Stabilizing contacts on a YtkA-like domain: notes from a minibinder design run

The target is a YtkA-like domain-containing protein from Geomicrobium, and the binder is an 81-residue minibinder.

Target sequence: MKRRMLIFVGASFLLSACNSNQEEQELTLSTEPINVEVLNDTTATLDEEWTLQVEVTQEDEPVEDANEVIIEVWTEGNKENSAMIPAEHSADGIYEAELAFQEKDTTYSIQPHVTARGMHSMPVHEVEVTDE

Starting binder sequence: HLELEFYIEGNIIYLIFEGEDFEEIIELNTLDAELQKYKDAKLYRFIEDGDPFFVSVHENVALLVFIYEGEEYTLRFIKLQ

Predicted structure:
Amino acid sequence: MKRRMLIFVGASFLLSACNSNQEEQELTLSTEPINVEVLNDTTATLDEEWTLQVEVTQEDEPVEDANEVIIEVWTEGNKENSAMIPAEHSADGIYEAELAFQEKDTTYSIQPHVTARGMHSMPVHEVEVTDE
Amino acid sequence: HLELEFYIEGNIIYLIFEGEDFEEIIELNTLDAELQKYKDAKLYRFIEDGDPFFVSVHENVALLVFIYEGEEYTLRFIKLQ
């Protein structure tokens, strides 16, 4: 997560006014970025199976209602053949999918693609796979 | 330091990047993006040379999310009065 930068720049939005009747509306809708973090380690052994755990928060509170969490997985140099694996919410803003590491001496890249709260976050998590 | 401006006119999002030794203006046509809506927010998904990037537009805030050199960056733009 530690690579997110916030930059404040003077800008004006020129938008058409939209009036919509909403039946339910929360008192406030946060515009703080969602935070997405892979909780698993950065090393694995060949043929190890993981329950991948992706934590989604906003303002340090769990986000349990993400619209979509899709895990993209590829090996170094092979992103064009990545796998796309849906993850499901387990509890407390943690989304899970099952993975196995079947190639050794390579780096796996695991990139959750999370859509929630009108936002998207897609950090990359790298895993080095060895025989031990 | 990097200074950025975010501006929308019609269907075009303008991103103006100014650094110490460079200036770059990027025009994004929202008609080329996949759009998702969530309450009062619009989430635009753009594809640029194989990597997706996202622009989330709220009433007074915009978020730009992209991958650079394998790392995710989120830029937050706040509407000035």

All structures and binding outcomes here are computed predictions, not measurements, and would need testing at the bench.

1. The first mutant carried two substitutions in the starting binder, A41I and I67M. A41, on strand 5, only grazed the target's G118, while I67, on strand 7, packed against the target's M122. The pair was predicted to strengthen binding, and it became the running best. I41 now reached both L29 and G118 on the target, M67 kept its contact with M122, and the binder shifted its pose. The larger hydrophobic side chain at 41 probably helped by covering more nonpolar surface, but the two changes were never separated, so neither can claim the gain.

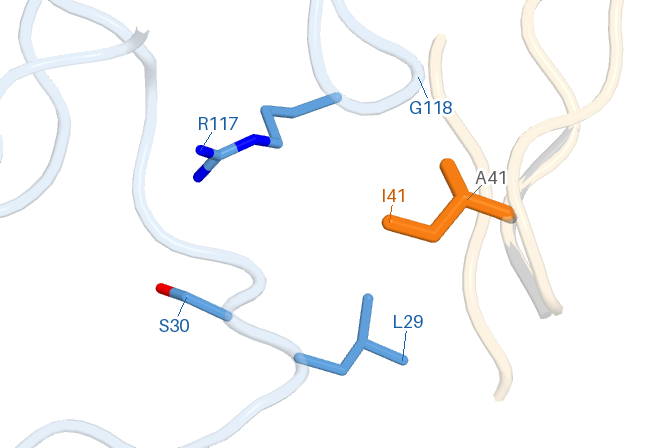
A41I, with the old binder laid onto the new pose: old side chain gray, new one orange, and target residues L29, S30, R117 and G118 blue. In every panel, a dashed line is a polar contact in that particular model; only those that persist from model to model count as bonds in the text.

2. Next came I41M together with R76W. In the running best, I41 packed on L29 and G118 of the target. R76, on strand 8, hydrogen-bonded to T31, formed a salt bridge with E32 and packed against P33. This mutant scored far below the running best in silico, so both substitutions were dropped. The predicted complex was too uncertain for its new contacts to be read. One plausible factor is that tryptophan has no positive charge to offer E32, though I41M could have contributed too.

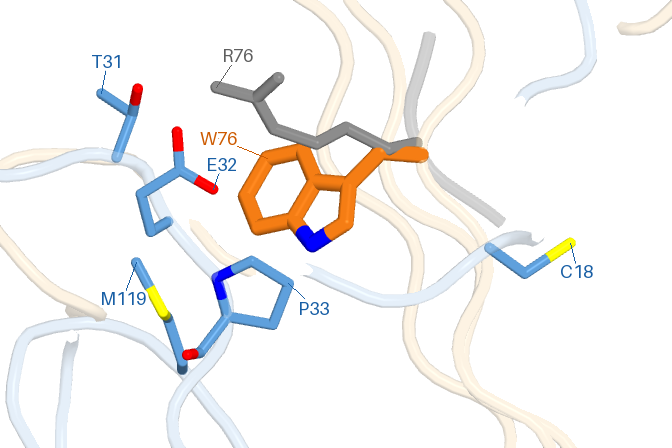
R76W, with the variant laid onto the earlier design's pose, and target residues C18, T31, E32, P33 and M119.

3. H58F changed a loop residue of the binder. H58 packed on the target's T31 and nothing else. The mutant outperformed the running best in silico and replaced it. F58 still packed on T31 and added M119, while elsewhere the binder's F66 picked up the target's F8. There were losses as well: Y38 let go of L29, and R76 lost its salt bridge with E32. Since this was a single substitution, the predicted gain belongs to it, probably because a larger, more hydrophobic ring suits a neighbor like M119.

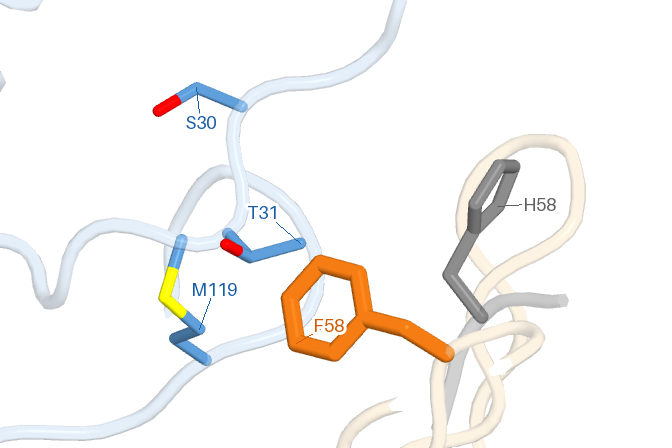
H58F, with the old binder laid onto the new pose, and target residues S30, T31 and M119.

4. F58K put a charged side chain at that same loop position, where F58 was packing on T31 and M119 of the target. It was a poorer predicted binder, and F58 stayed. K58 touched L29 and T31 but lost M119. The pose moved, the binder's Y73 gained L14, and R76 regained its salt bridge with E32, yet these additions did not make up the difference. A likely reason is that lysine's charge is a poor match for the largely nonpolar surroundings that the phenylalanine had covered.

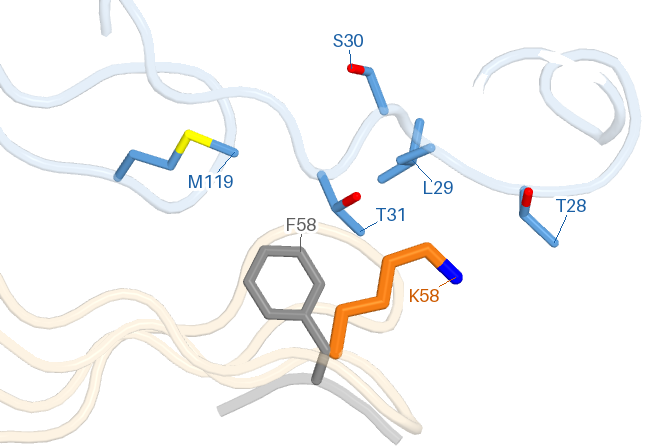
F58K, with target residues T28, L29, S30, T31 and M119.

5. E48L replaced an acidic residue on strand 5 that came only lightly near the target's R3. The mutant scored level with the running best, which was kept. L48 made no lasting contact with the target, and after a shift in pose F66 no longer packed on F8. Leucine removes any charge attraction to R3, but the original contact was so slight that there was probably little to lose.

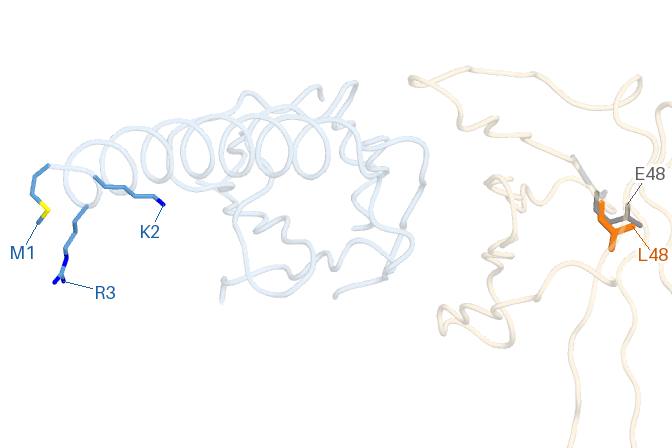
E48L, with target residues M1, K2 and R3.

6. F53V trimmed a strand 6 side chain that packed on M5, in the target's N-terminal helix. This mutant was predicted to weaken binding, so F53 was retained. V53 had no steady partner on the target. The pose shifted, the F66 contact with F8 disappeared, and the binder's P52 began packing on M122. Valine is smaller and lacks an aromatic ring, which may leave it too short to fill the space that phenylalanine did.

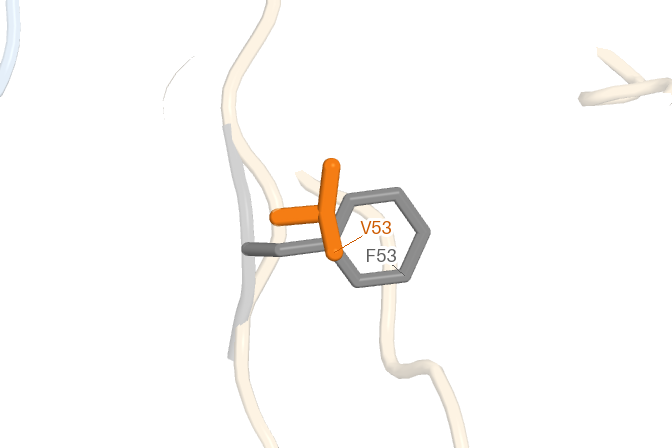
F53V, with the old binder laid onto the new pose; no target residue is close enough to be drawn.

7. F54Y added a hydroxyl to another strand 6 aromatic, one that packed on the target's H120 and M122. In silico it was on a par with the running best, which did not change. Y54 kept both packing contacts and gained a hydrogen bond to H120. The extra bond brought no predicted benefit, perhaps because a polar hydroxyl also has to give up water when it is buried.

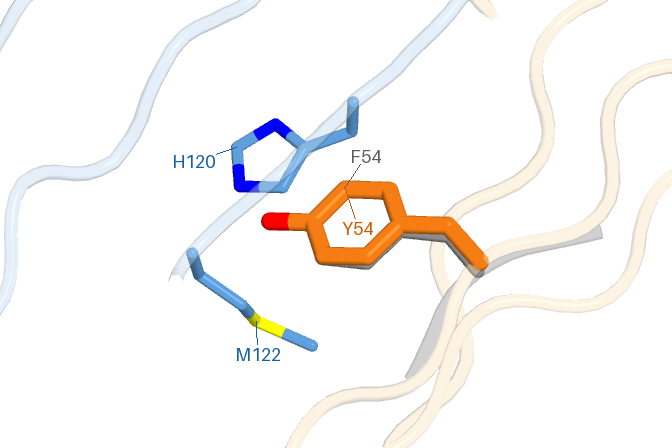
F54Y, with target residues H120 and M122.

8. M67L and G70A were made together. M67, on strand 7, packed on the target's M122, and G70, in a loop, only skimmed V124. The double mutant scored far below the running best and was discarded. L67 still packed on M122 and A70 still only brushed V124, so the local contacts look nearly unchanged. The differences lay elsewhere: the pose shifted, I41 lost L29, F66 lost F8, and R76 lost its hydrogen bond to the backbone of T31. New contacts included L43 with H120, Y68 with A11, and a salt bridge from D49 to R4. The contacts do not reveal which substitution did the damage.

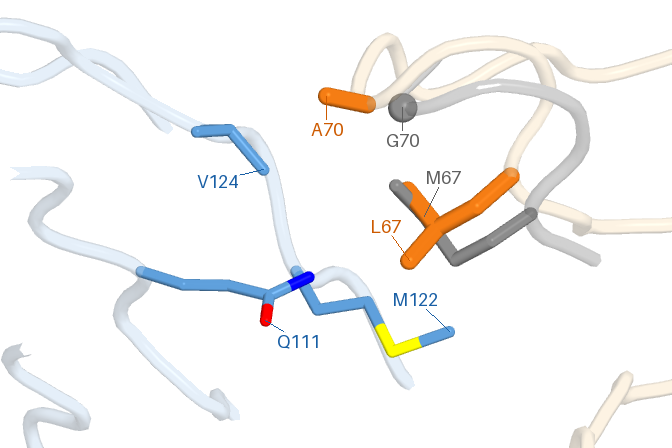
M67L and G70A, with target residues Q111, M122 and V124.

9. F53Y returned to strand 6, where F53 was packing on the target's M5, but this time kept the aromatic ring. The mutant matched the running best in silico, and the running best stood. Y53 no longer packed on M5 and made only a faint approach to M122. The pose shifted and F66 lost F8. Set beside the poorer prediction for F53V, this suggests that a large aromatic side chain matters more here than the exact contact with M5.

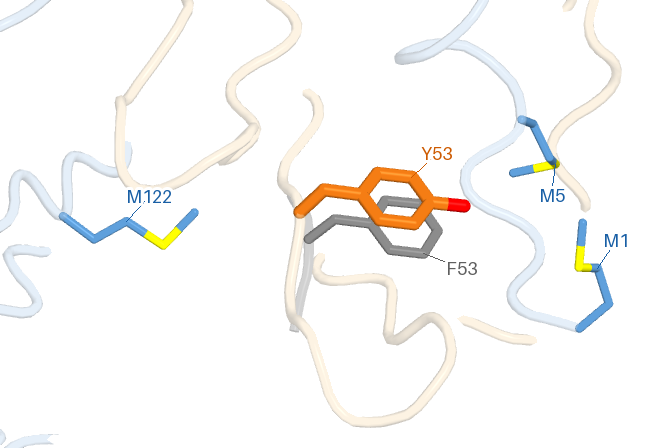
F53Y, with target residues M1, M5 and M122.

10. Y73M altered a strand 8 residue that had no steady contact with the target. Its predicted binding was essentially unchanged, and Y73 was kept. M73 found no lasting contact either, though the pose shifted and F66 again came away from F8. With neither side chain engaging the target firmly, a flat result is unsurprising.

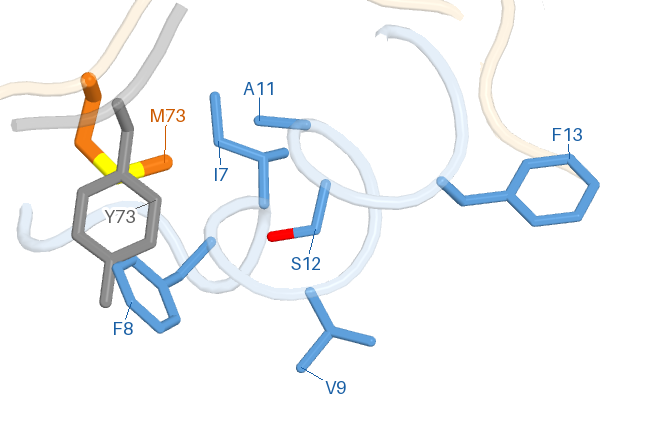
Y73M, with target residues I7, F8, V9, A11, S12 and F13.

11. S56L was paired with Y68F. The side chain of S56, on strand 6, hydrogen-bonded to the backbone of the target's G118, and Y68, on strand 7, packed on V9. The pair was a far poorer predicted binder, and the running best survived intact. No trustworthy pose came out of the model, so the new contacts are unknown. Leucine cannot make the hydrogen bond that serine made, which is a reasonable suspicion, but this mutant alone cannot separate it from Y68F.

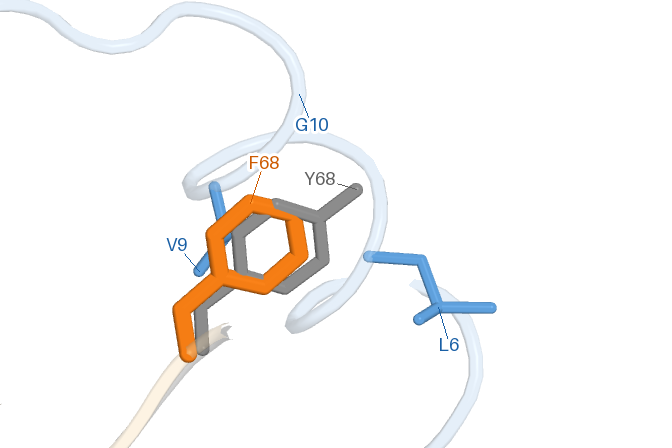
Y68F, with the variant laid onto the earlier design's pose, and target residues L6, V9 and G10.

12. L43V and M67H came together. L43, on strand 5, packed on G118 and M119 of the target, and M67 packed on M122. This mutant underperformed the running best by a wide margin in silico and went no further. V43 kept G118 but lost M119. H67 still packed on M122 and added a hydrogen bond to that residue's backbone. The pose shifted, Y38 gained the target's N67, and F66 lost F8. Less hydrophobic cover near M119 may be part of the cause, with the share of each substitution unresolved.

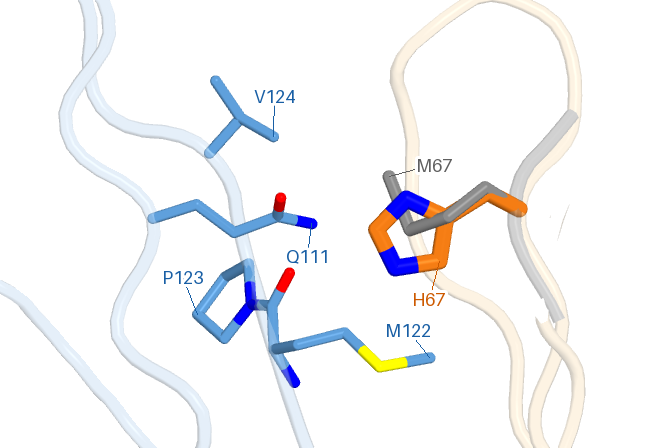
M67H, with the old binder laid onto the new pose, and target residues Q111, M122, P123 and V124.

13. F17Y modified a strand 2 aromatic that packed on the target's F8. It neither gained nor lost appreciably in predicted binding, so F17 remained. Y17 gave up its packing on F8 for light touches on I7 and G10. The two side chains are close in size and both aromatic, which may explain why the swap was tolerated.

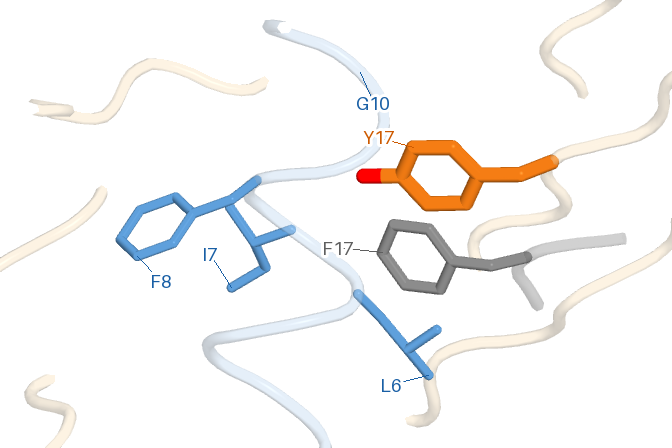
F17Y, with target residues L6, I7, F8 and G10.

14. E24Q neutralized a strand 3 residue that made only slight contact with R4 and I7 on the target. The mutant was predicted to bind about as well as the running best, which stayed put. Q24 had no steady contact. The negative charge near R4 seems to have counted for little, presumably because the two were never firmly engaged.

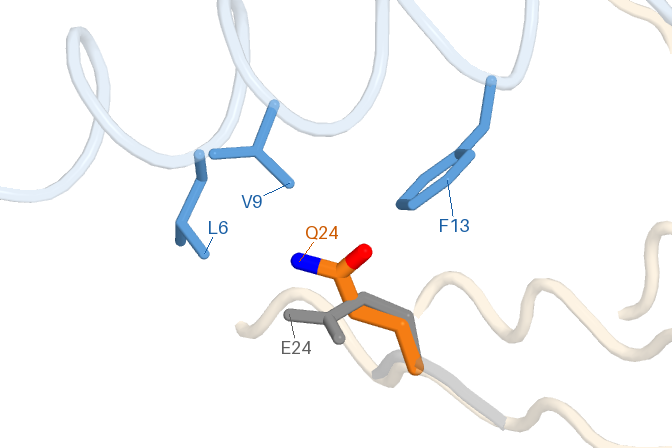
E24Q, with the old binder laid onto the new pose, and target residues L6, V9 and F13.

15. F17L was combined with V61F. F17 packed on the target's F8, and V61, on strand 7, packed on T31. The double mutant scored below the running best and was set aside. L17 lost its target contact, while F61 still packed on T31. The pose shifted, and three contacts vanished elsewhere: F66 with F8, T74 with P33, and R76's hydrogen bond to the backbone of T31. A bulkier residue at 61 might have disturbed its surroundings, but loss of the aromatic at 17 is an equally open explanation.

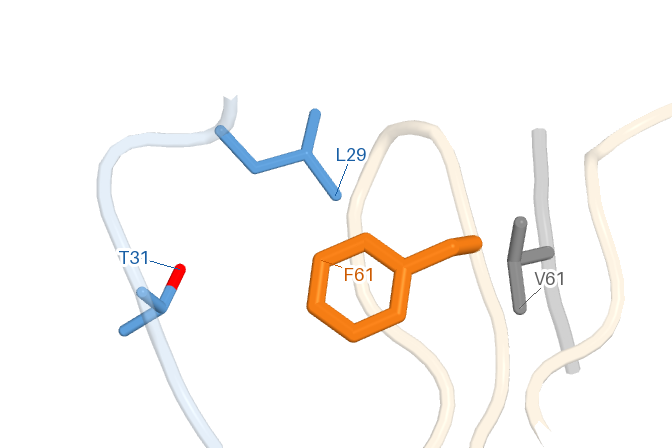
V61F, with target residues L29 and T31.

16. L28E and S56L were introduced together. L28, on strand 3, had no steady contact with the target, whereas S56 again supplied the hydrogen bond to the backbone of G118. Predicted binding was much weaker, and the running best held. The modelled pose was again too unsure to interpret. S56L has now appeared in two badly predicted pairs with different partners, which strengthens the suspicion against it, although a buried charge from L28E could also be harmful.

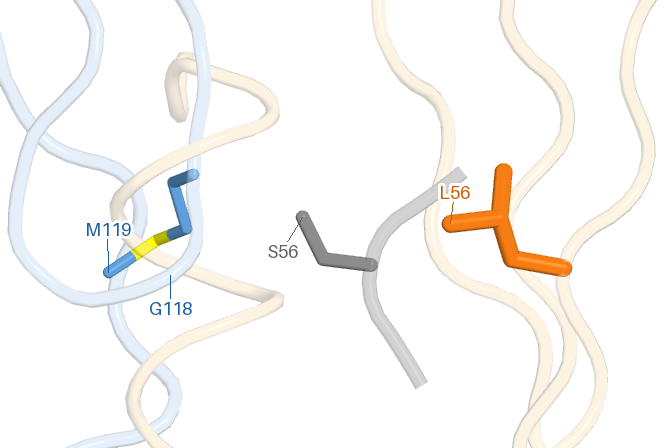
S56L, with the variant laid onto the earlier design's pose, and target residues G118 and M119.

17. F66Y changed a strand 7 residue that packed on M5 and F8 of the target's N-terminal helix. In silico the mutant was indistinguishable from the running best, and F66 was kept. Y66 lost both packing contacts and merely neared M122 after a shift in pose. The aromatic ring is retained, but the contacts do not show what offset the lost packing.

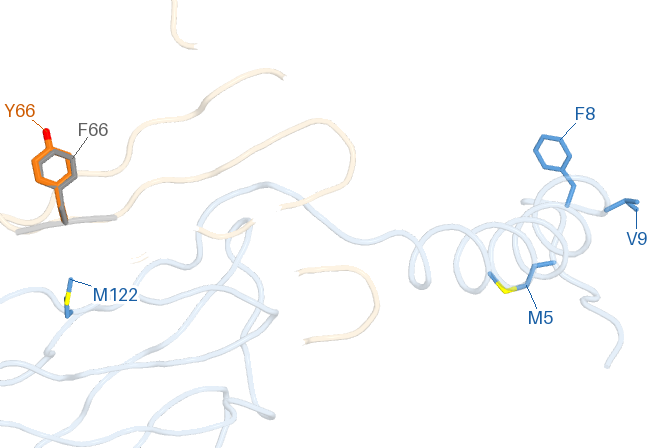
F66Y, with target residues M5, F8, V9 and M122.

18. Y68F and R76K were tested as a pair. Y68 packed on the target's V9, and R76 hydrogen-bonded to both the side chain and the backbone of T31. The mutant came out roughly equal to the running best, which was not replaced. F68 had no steady contact, and K76 kept the T31 hydrogen bond while forming a salt bridge with E32. The pose shifted and F66 lost F8. Lysine keeps arginine's positive charge, which probably helps it stand in at this position.

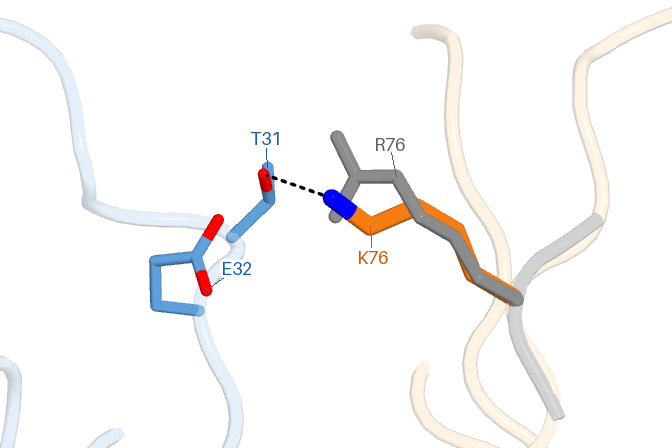
R76K, with target residues T31 and E32.

The overall best is therefore the mutant from paragraph 3, carrying A41I, I67M and H58F. It is predicted to bind far better than the starting design.

Final binder sequence: HLELEFYIEGNIIYLIFEGEDFEEIIELNTLDAELQKYKDIKLYRFIEDGDPFFVSVFENVALLVFMYEGEEYTLRFIKLQ

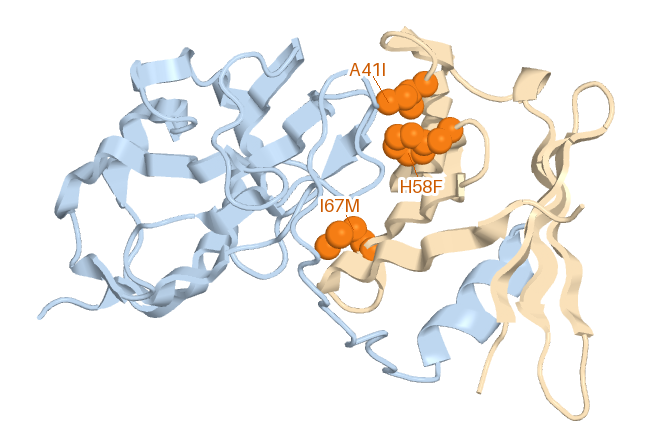
The whole final complex, with the target pale blue, the binder pale orange, and the side chains that differ from the start shown as orange spheres.

What does this target want from a binder? The predictions favor a mostly hydrophobic face with a few well-placed polar groups. The clearest single position is 58, where phenylalanine beat both histidine and lysine beside T31 and M119, so an aromatic is favored and a positive charge is not. At 53, a large aromatic is favored, since tyrosine held level and valine did not. Phenylalanine and tyrosine were also interchangeable at 17, 54 and 66.

Isoleucine at 41, against L29 and G118, and methionine at 67, against M122, arrived together in an improved design, so their separate worth is unknown. Both pairs that later altered M67 fared much worse, but each had a second change. Leucine at 43, over G118 and M119, is likewise a cautious choice to keep.

Among polar positions, S56 is best left small and able to hydrogen-bond to the backbone of G118; leucine there coincided with two large predicted losses. Position 76 seems to want a positive charge near T31 and E32: lysine was tolerated alongside Y68F, while tryptophan appeared in a much poorer pair. Changes at 24, 48 and 73, where contact was faint or absent, made little predicted difference. Finally, the F66 contact with F8 came and went in mutants that scored level, so it is a weak guide to design.